# Substitutions in a minibinder against a bacterial YceI-like protein

The target was a bacterial lipid/polyisoprenoid-binding YceI-like domain-containing protein, possibly represented here by a single domain. Its binding site combined a partly hydrophobic strand surface with a helical stretch and neighbouring loops, and included several acidic side chains.

Target sequence: MSTIEVGEHLYTIKLNLTGMTEYGVSFSDLTSGSISPPAEGARFDAAFEGQATGAKLNGTVSGVDYMRVRGDGRMELHIHETITTTDGKNIDAQGDGVGIPRPEGEILDIRVNMTLFTSLEDYKWVNPLQVWGIGVVNLAEGTIEVSCHAA

Starting minibinder, 93 residues: SDLAELLELVARGDDEGVRRMLRRMSAAEVIRALNEMLEILRRNYPGKSRAKFFAFMIEKVIERIERQGNRVTEVDVREALSRLRVFYKIITQ

The predicted pose of the binder on its target:
């Protein structure tokens, strides 16, 4: 018999969206409800930057969410980011997730899983971790906040 | 200006007042107010990452109104109110 527990908080990221690439469907039209998703879905690259803050991991974050909206409206996240620590060391973070729109359409609840990688001795302790993120995107303000935990 | 009047209503938290004013405005007047926000963001907050994405979102409202034949719908009123509220927060920080 087993249970799955969310582990210790590792870091919180606070990000601003910095750009959006559209591939034939307006992001605003979808999020406002002005249109339904096309049968083939829609693709967006959502660029972001910000800060990571935690007991053992602090620095800047820069990356892109290569997100997909499926024809049924399901939002799938695919994230590549770099965490640059305050002492200048780079950690790769990559992951996948889902976005769950709140009824008004301007707030997304997000759930992501991330893996981290670096060869740098001071930070190699991140390599074996499975990181779970629970967060919120405020589309109106272009802000993202995610609480990231070890599994 | 129309933008100044809209922002006074936002400052008071009078969302319904903003919606009523937007419904009375022509498409040209709404677009002008949105463009004024863009001009202020570009002039006073150049290079700020948050301002860049927010400007993108304002531009998308303008594009939709124009694509609709210069017609302002209730979706556009809702979106314009949202943009005005965020703009107010940006300029008052």

On binder helix 4, Phe53 and Phe56 lay against the target's strands around Met20, while Lys60, Arg64 and Arg67 paired with target Glu22 or Asp29. Helix 5 met target Ser32, Glu106, Ala140 and Glu141.

All structures and binding outcomes here were computed, and confirming them would take experiments. Each candidate was compared with the parent sequence, the best design up to that point.

## Candidate 1: R50L, R64G, R67K

R50L, R64G and R67K together scored far below the starting sequence. Binder Arg50 had formed a salt bridge with target Glu141, and Arg64 and Arg67 with target Asp29. No reliable complex emerged, so poorer charge pairing could only be inferred as the cause.

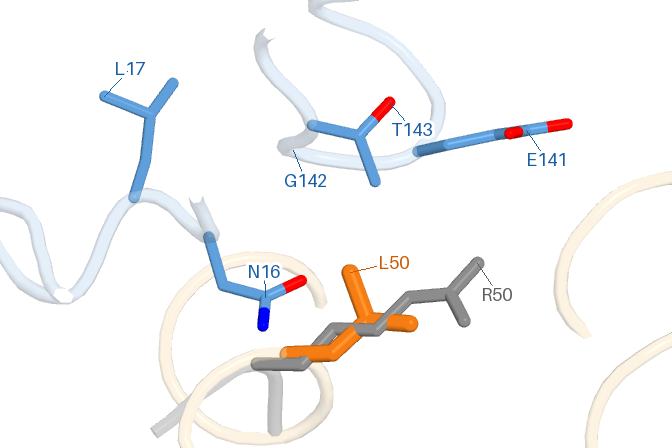
R50L near target Asn16, Leu17 and Glu141, with the old side chain gray, the new one orange and target residues blue. The close-ups each come from a single predicted structure, whose polar contacts are dashed; a bond that most other predictions lack is treated as absent in the text.

## Candidate 2: F54Q, V75I, S82T

F54Q, V75I and S82T were predicted to strengthen binding greatly. Where Phe54 had only grazed target Ala140, Gln54 hydrogen-bonded to the backbone of Ala140 and Glu141, as an amide can and a phenyl ring cannot. The larger Ile75 rested against target Ser34, and Thr82 traded serine's hydrogen bond with target Glu106 for packing against Ala140. Binder Met57 also reached target Phe27.

A closer fit to the target's loops plausibly helped, though no single substitution could be credited. This candidate became the parent sequence.

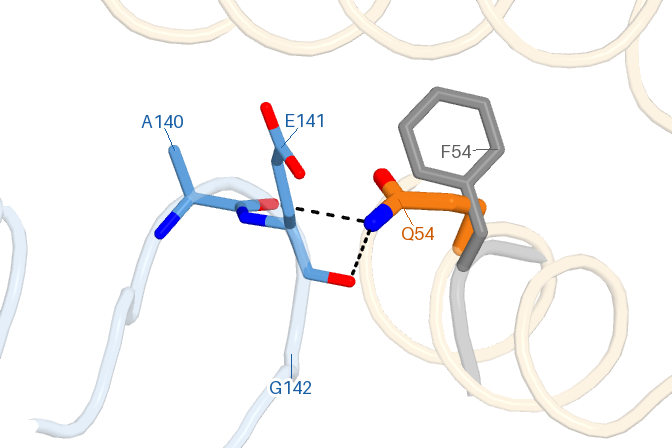
F54Q beside target Ala140, Glu141 and Gly142.

## Candidate 3: F53I, M57L, R64T, R85K

With F53I, M57L, R64T and R85K, the binder ranked far lower than the parent sequence. Phe53 had covered target Leu17, Glu141 and Gly142, Met57 had met target Phe27 and Ser28, and the arginines had paired with target Asp29 and Glu106. The candidate could not be placed confidently; its shorter, branched replacements on helix 4 may have lacked the necessary reach.

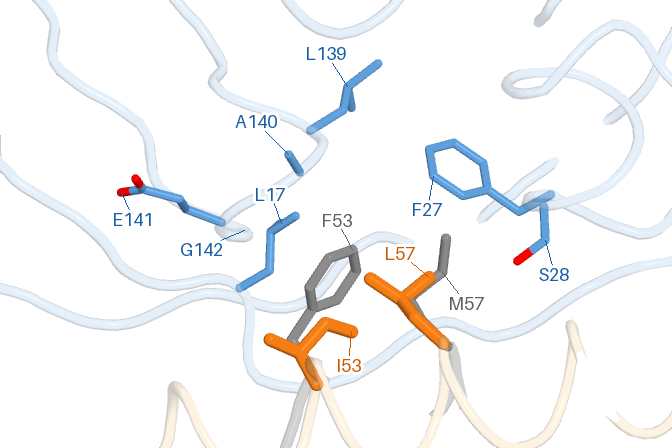
F53I and M57L with target Leu17, Phe27, Ser28 and Gly142.

## Candidate 4: F53V, R64D, E79Y

The combination of F53V, R64D and E79Y was predicted to weaken binding severely. Valine removed the ring lying on target Leu17, aspartate risked repelling target Asp29, and tyrosine added bulk where Glu79 had touched target Ser32. Without a dependable binding geometry, these remained possible explanations.

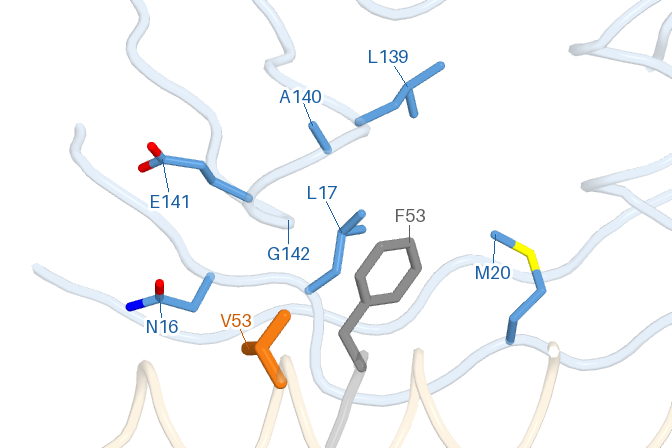
F53V among target Leu17, Met20, Glu141 and Gly142.

## Candidate 5: F56Y, K60H, R67K

F56Y, K60H and R67K scored below the parent sequence. Tyr56 stayed on target Met20 and hydrogen-bonded to Glu22, but His60 lacked lysine's salt bridge to that glutamate. Lys67 did not maintain the pairing with target Asp29, suggesting that arginine's reach mattered as well as its charge. Binder Met57 also lost contact with target Phe27.

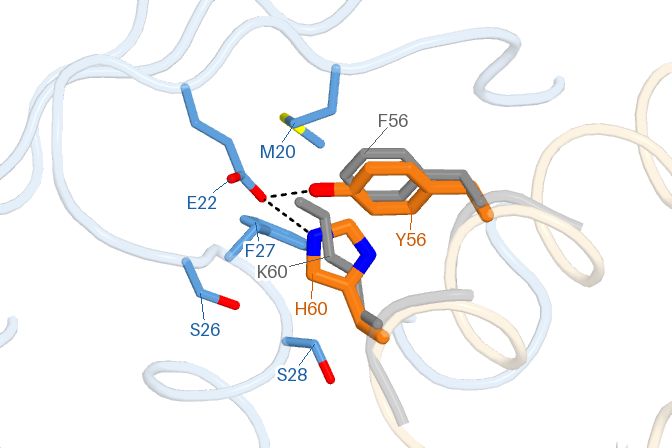
K60H and F56Y near target Met20, Glu22 and Ser28.

## Candidate 6: F56Y, M57F, E79Q

The candidate carrying F56Y, M57F and E79Q ranked much lower. All three positions kept their partners, and Tyr56 added a hydrogen bond to target Glu22. Elsewhere, binder Phe53 and Gln54 lost their contacts with target Glu141. The bulkier side chains may have shifted helix 4, but the contacts did not fully explain so large a drop.

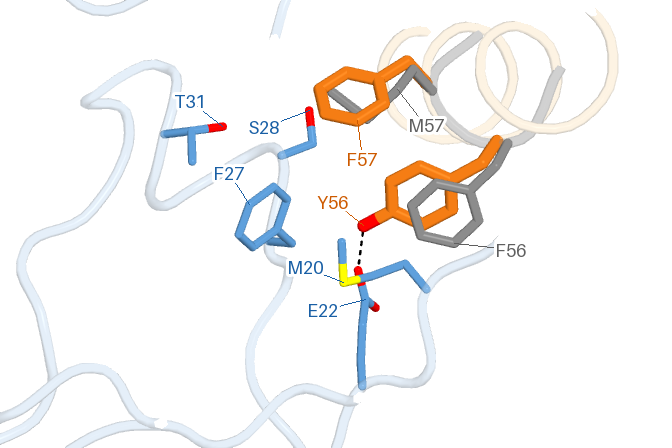
F56Y and M57F with target Met20, Glu22, Phe27 and Ser28.

## Candidate 7: F53E, M57Q, R78K, K89H

Predicted binding weakened sharply with F53E, M57Q, R78K and K89H. No trustworthy pose was obtained. Polar replacements for Phe53 and Met57 probably suited target Leu17 and Phe27 poorly, especially with a new negative charge near target Glu141. Arg78's hydrogen bond to the target's Ser32 backbone and Lys89's salt bridge with Glu141 were also put at risk.

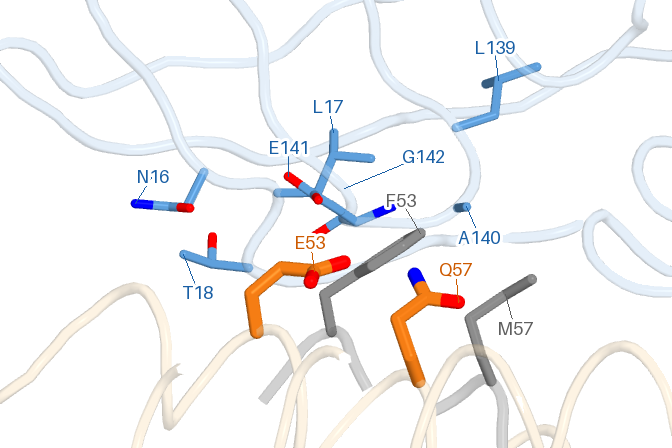
F53E and M57Q near target Leu17, Leu139, Ala140 and Glu141.

## Candidate 8: R50K, K60G, V61L, E79D

Together, R50K, K60G, V61L and E79D scored above the parent sequence. Lys50 hydrogen-bonded to target Asn16, which arginine had only brushed. Gly60 gave up the salt bridge with target Glu22, while Leu61 and Asp79 made only glancing contacts.

Meanwhile, binder Phe53 and Phe56 both gained contact with target Phe27, and Arg64 added a hydrogen bond to the target's Ser28 backbone. Glycine usually destabilises a helix, but removing a side chain here may have let the surfaces settle closer. All four substitutions were carried into the new parent sequence.

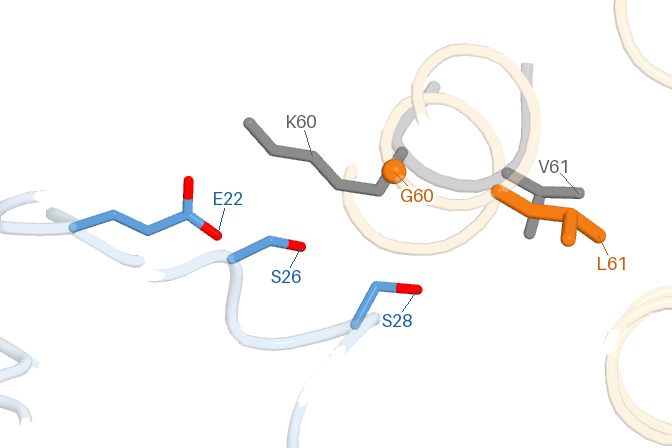
K60G and V61L opposite target Glu22, Ser26 and Ser28.

## Candidate 9: S49N, G60N, R64N

S49N, G60N and R64N ranked far lower than the new parent sequence. Asn49 touched target Asn16 and Thr18 but lost serine's hydrogen bond to target Glu49. Short, neutral Asn64 reproduced neither arginine's hydrogen bonds to target Ser28 nor its salt bridge with Asp29. Asn60 added little contact, and binder Phe56 came away from target Glu22 and Phe27.

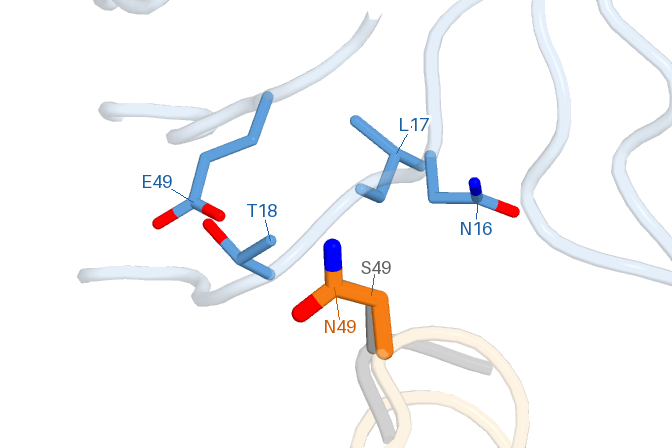
Binder S49N with target Asn16, Thr18 and Glu49.

## Candidate 10: R64K, R67T, Q68N

Introducing R64K, R67T and Q68N was predicted to weaken binding. Lys64 found hydrogen bonds to target Ser32 and Ser34 but lost those to Ser28, and neither Thr67 nor Asn68 engaged the target consistently. Target Asp29 lost its salt bridges, a cost the new bonds apparently did not repay.

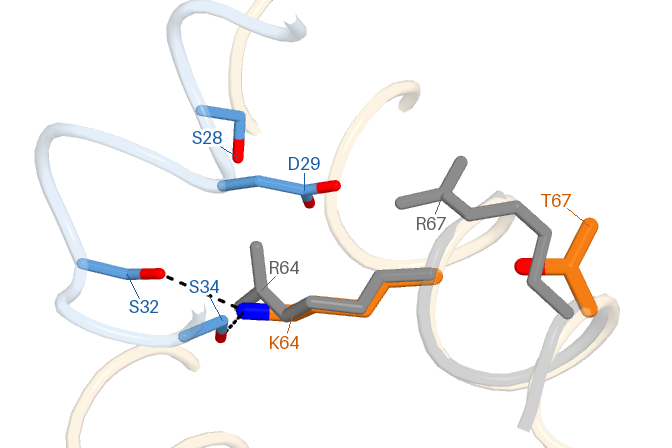
R64K and R67T beside target Ser28, Asp29, Ser32 and Ser34.

## Candidate 11: F53M, F56M, M57Q, I75S

The binder with F53M, F56M, M57Q and I75S scored far below the parent sequence. Met53 retained only target Leu17, and Met56 only target Met20. With Gln57 also withdrawn, none of the three reached target Phe27. Ser75 merely skimmed target Ser32 and Ser34. Flexible or polar side chains seemed unable to replace the broad hydrophobic surface.

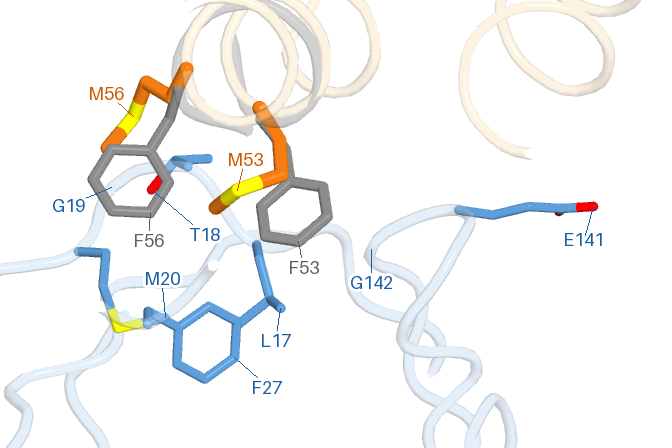
F53M and F56M with target Leu17, Met20 and Phe27.

## Candidate 12: S49Q, F56Y, G60L, I75Q

S49Q, F56Y, G60L and I75Q greatly weakened predicted binding. Tyr56 hydrogen-bonded to target Glu22 and Gln75 to the target's Ser32 backbone, but Gln49 lost the bond to target Glu49. Leu60 pressed against target Ser28, and both binder rings, at 53 and 56, left target Phe27. Added bulk may have propped the interface open despite the new hydrogen bonds.

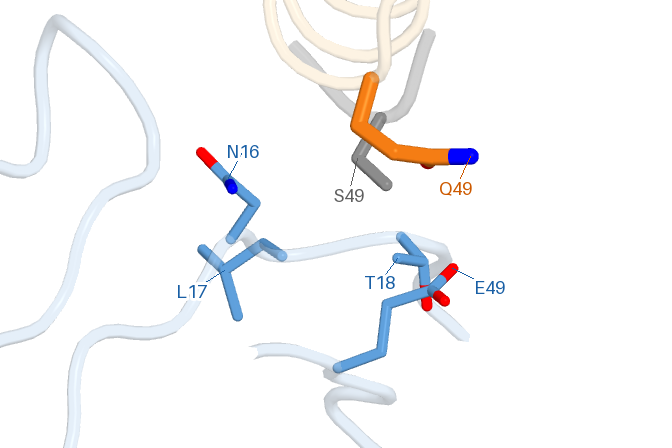
Binder S49Q near target Asn16, Thr18 and Glu49.

## Candidate 13: M57T, L61Y, R83W, V86F

After M57T, L61Y, R83W and V86F, the design ranked much lower. Met57 had contacted target Phe27, Arg83 had hydrogen-bonded to the target's Ala140 backbone, and Val86 had fitted against Ala140 and Glu141. Three new aromatic side chains could have crowded the interface or the binder's own fold, but the modelled complex was too uncertain to tell.

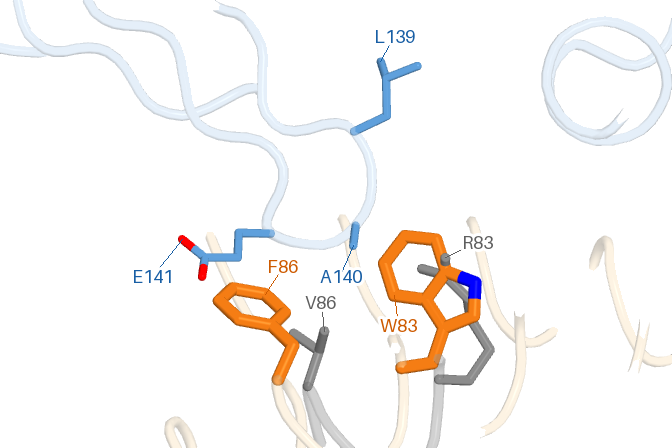
V86F and R83W beside target Leu139, Ala140 and Glu141.

## Candidate 14: S49A, R78T, R85H, K89Q

S49A, R78T, R85H and K89Q scored about level with the parent sequence, which was retained. Ala49 lay against target Asn16 and Glu49 without serine's hydrogen bond. Thr78 lost the bond to target Ser32, His85 a faint contact with target Glu106, and Gln89 the salt bridge with target Glu141. These polar contacts appeared dispensable as a group, perhaps because water competed for them.

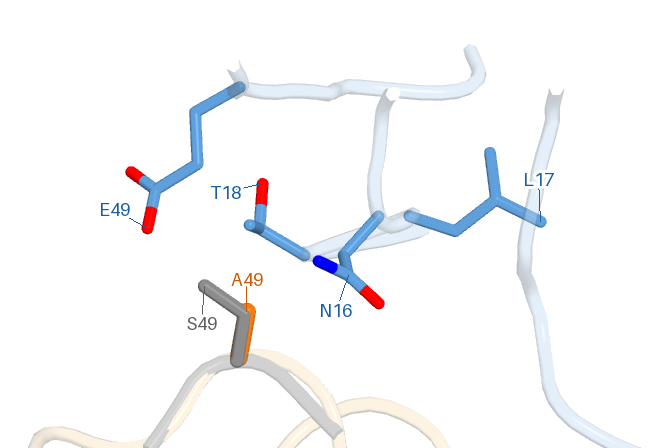
Binder S49A with target Asn16, Thr18 and Glu49.

## Candidate 15: S49D, Q54V, R67Y

S49D, Q54V and R67Y were predicted to weaken binding substantially. Asp49 introduced a like charge where serine had bonded to target Glu49. Valine could not make Gln54's hydrogen bond to target Ala140, nor tyrosine Arg67's salt bridge with target Asp29. The candidate's placement was unresolved, leaving these explanations as inferences.

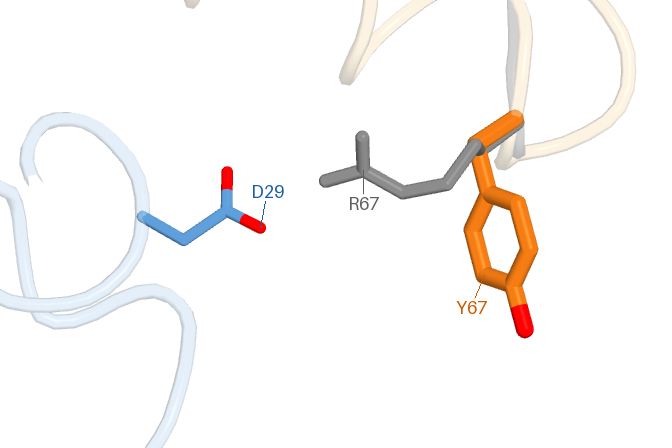
R67Y near target Asp29, with the variant laid onto the parent sequence's pose.

## The resulting design and what the target favors

Candidate 8 was best overall and ranked far higher than the start, with a confidently predicted interface. It carried R50K, F54Q, K60G, V61L, V75I, E79D and S82T.

Final sequence: SDLAELLELVARGDDEGVRRMLRRMSAAEVIRALNEMLEILRRNYPGKSKAKFQAFMIEGLIERIERQGNRVTEIDVRDALTRLRVFYKIITQ

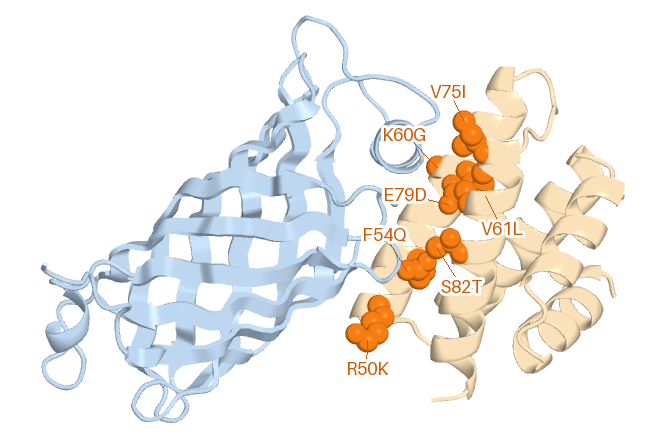
The whole final complex, with the target pale blue, the binder pale orange and side chains that differ from the start as orange spheres.

Because substitutions always came in groups, preferences at single positions remained inferences. The predictions favored a hydrophobic centre on binder helix 4, with Phe53, Phe56 and Met57 gathered around target Phe27 and the rings extending to Leu17 and Met20. Beside it, they favored glycine at binder position 60 and arginines at 64 and 67 facing target Asp29.

Supporting contacts came from hydrogen-bond donors, Lys50 to target Asn16 and Gln54 and Arg83 to the target's Ala140 backbone, and from branched Ile75, Thr82 and Val86 along the target's loops. Binder positions 78, 85 and 89 tolerated the changes made alongside alanine at 49.

The predictions disfavored reshaping the hydrophobic centre or making it polar, replacing Arg64 or Arg67 even with lysine, placing acids opposite target Asp29, Glu49 or Glu141, and gaining hydrogen bonds at the expense of packing around target Phe27.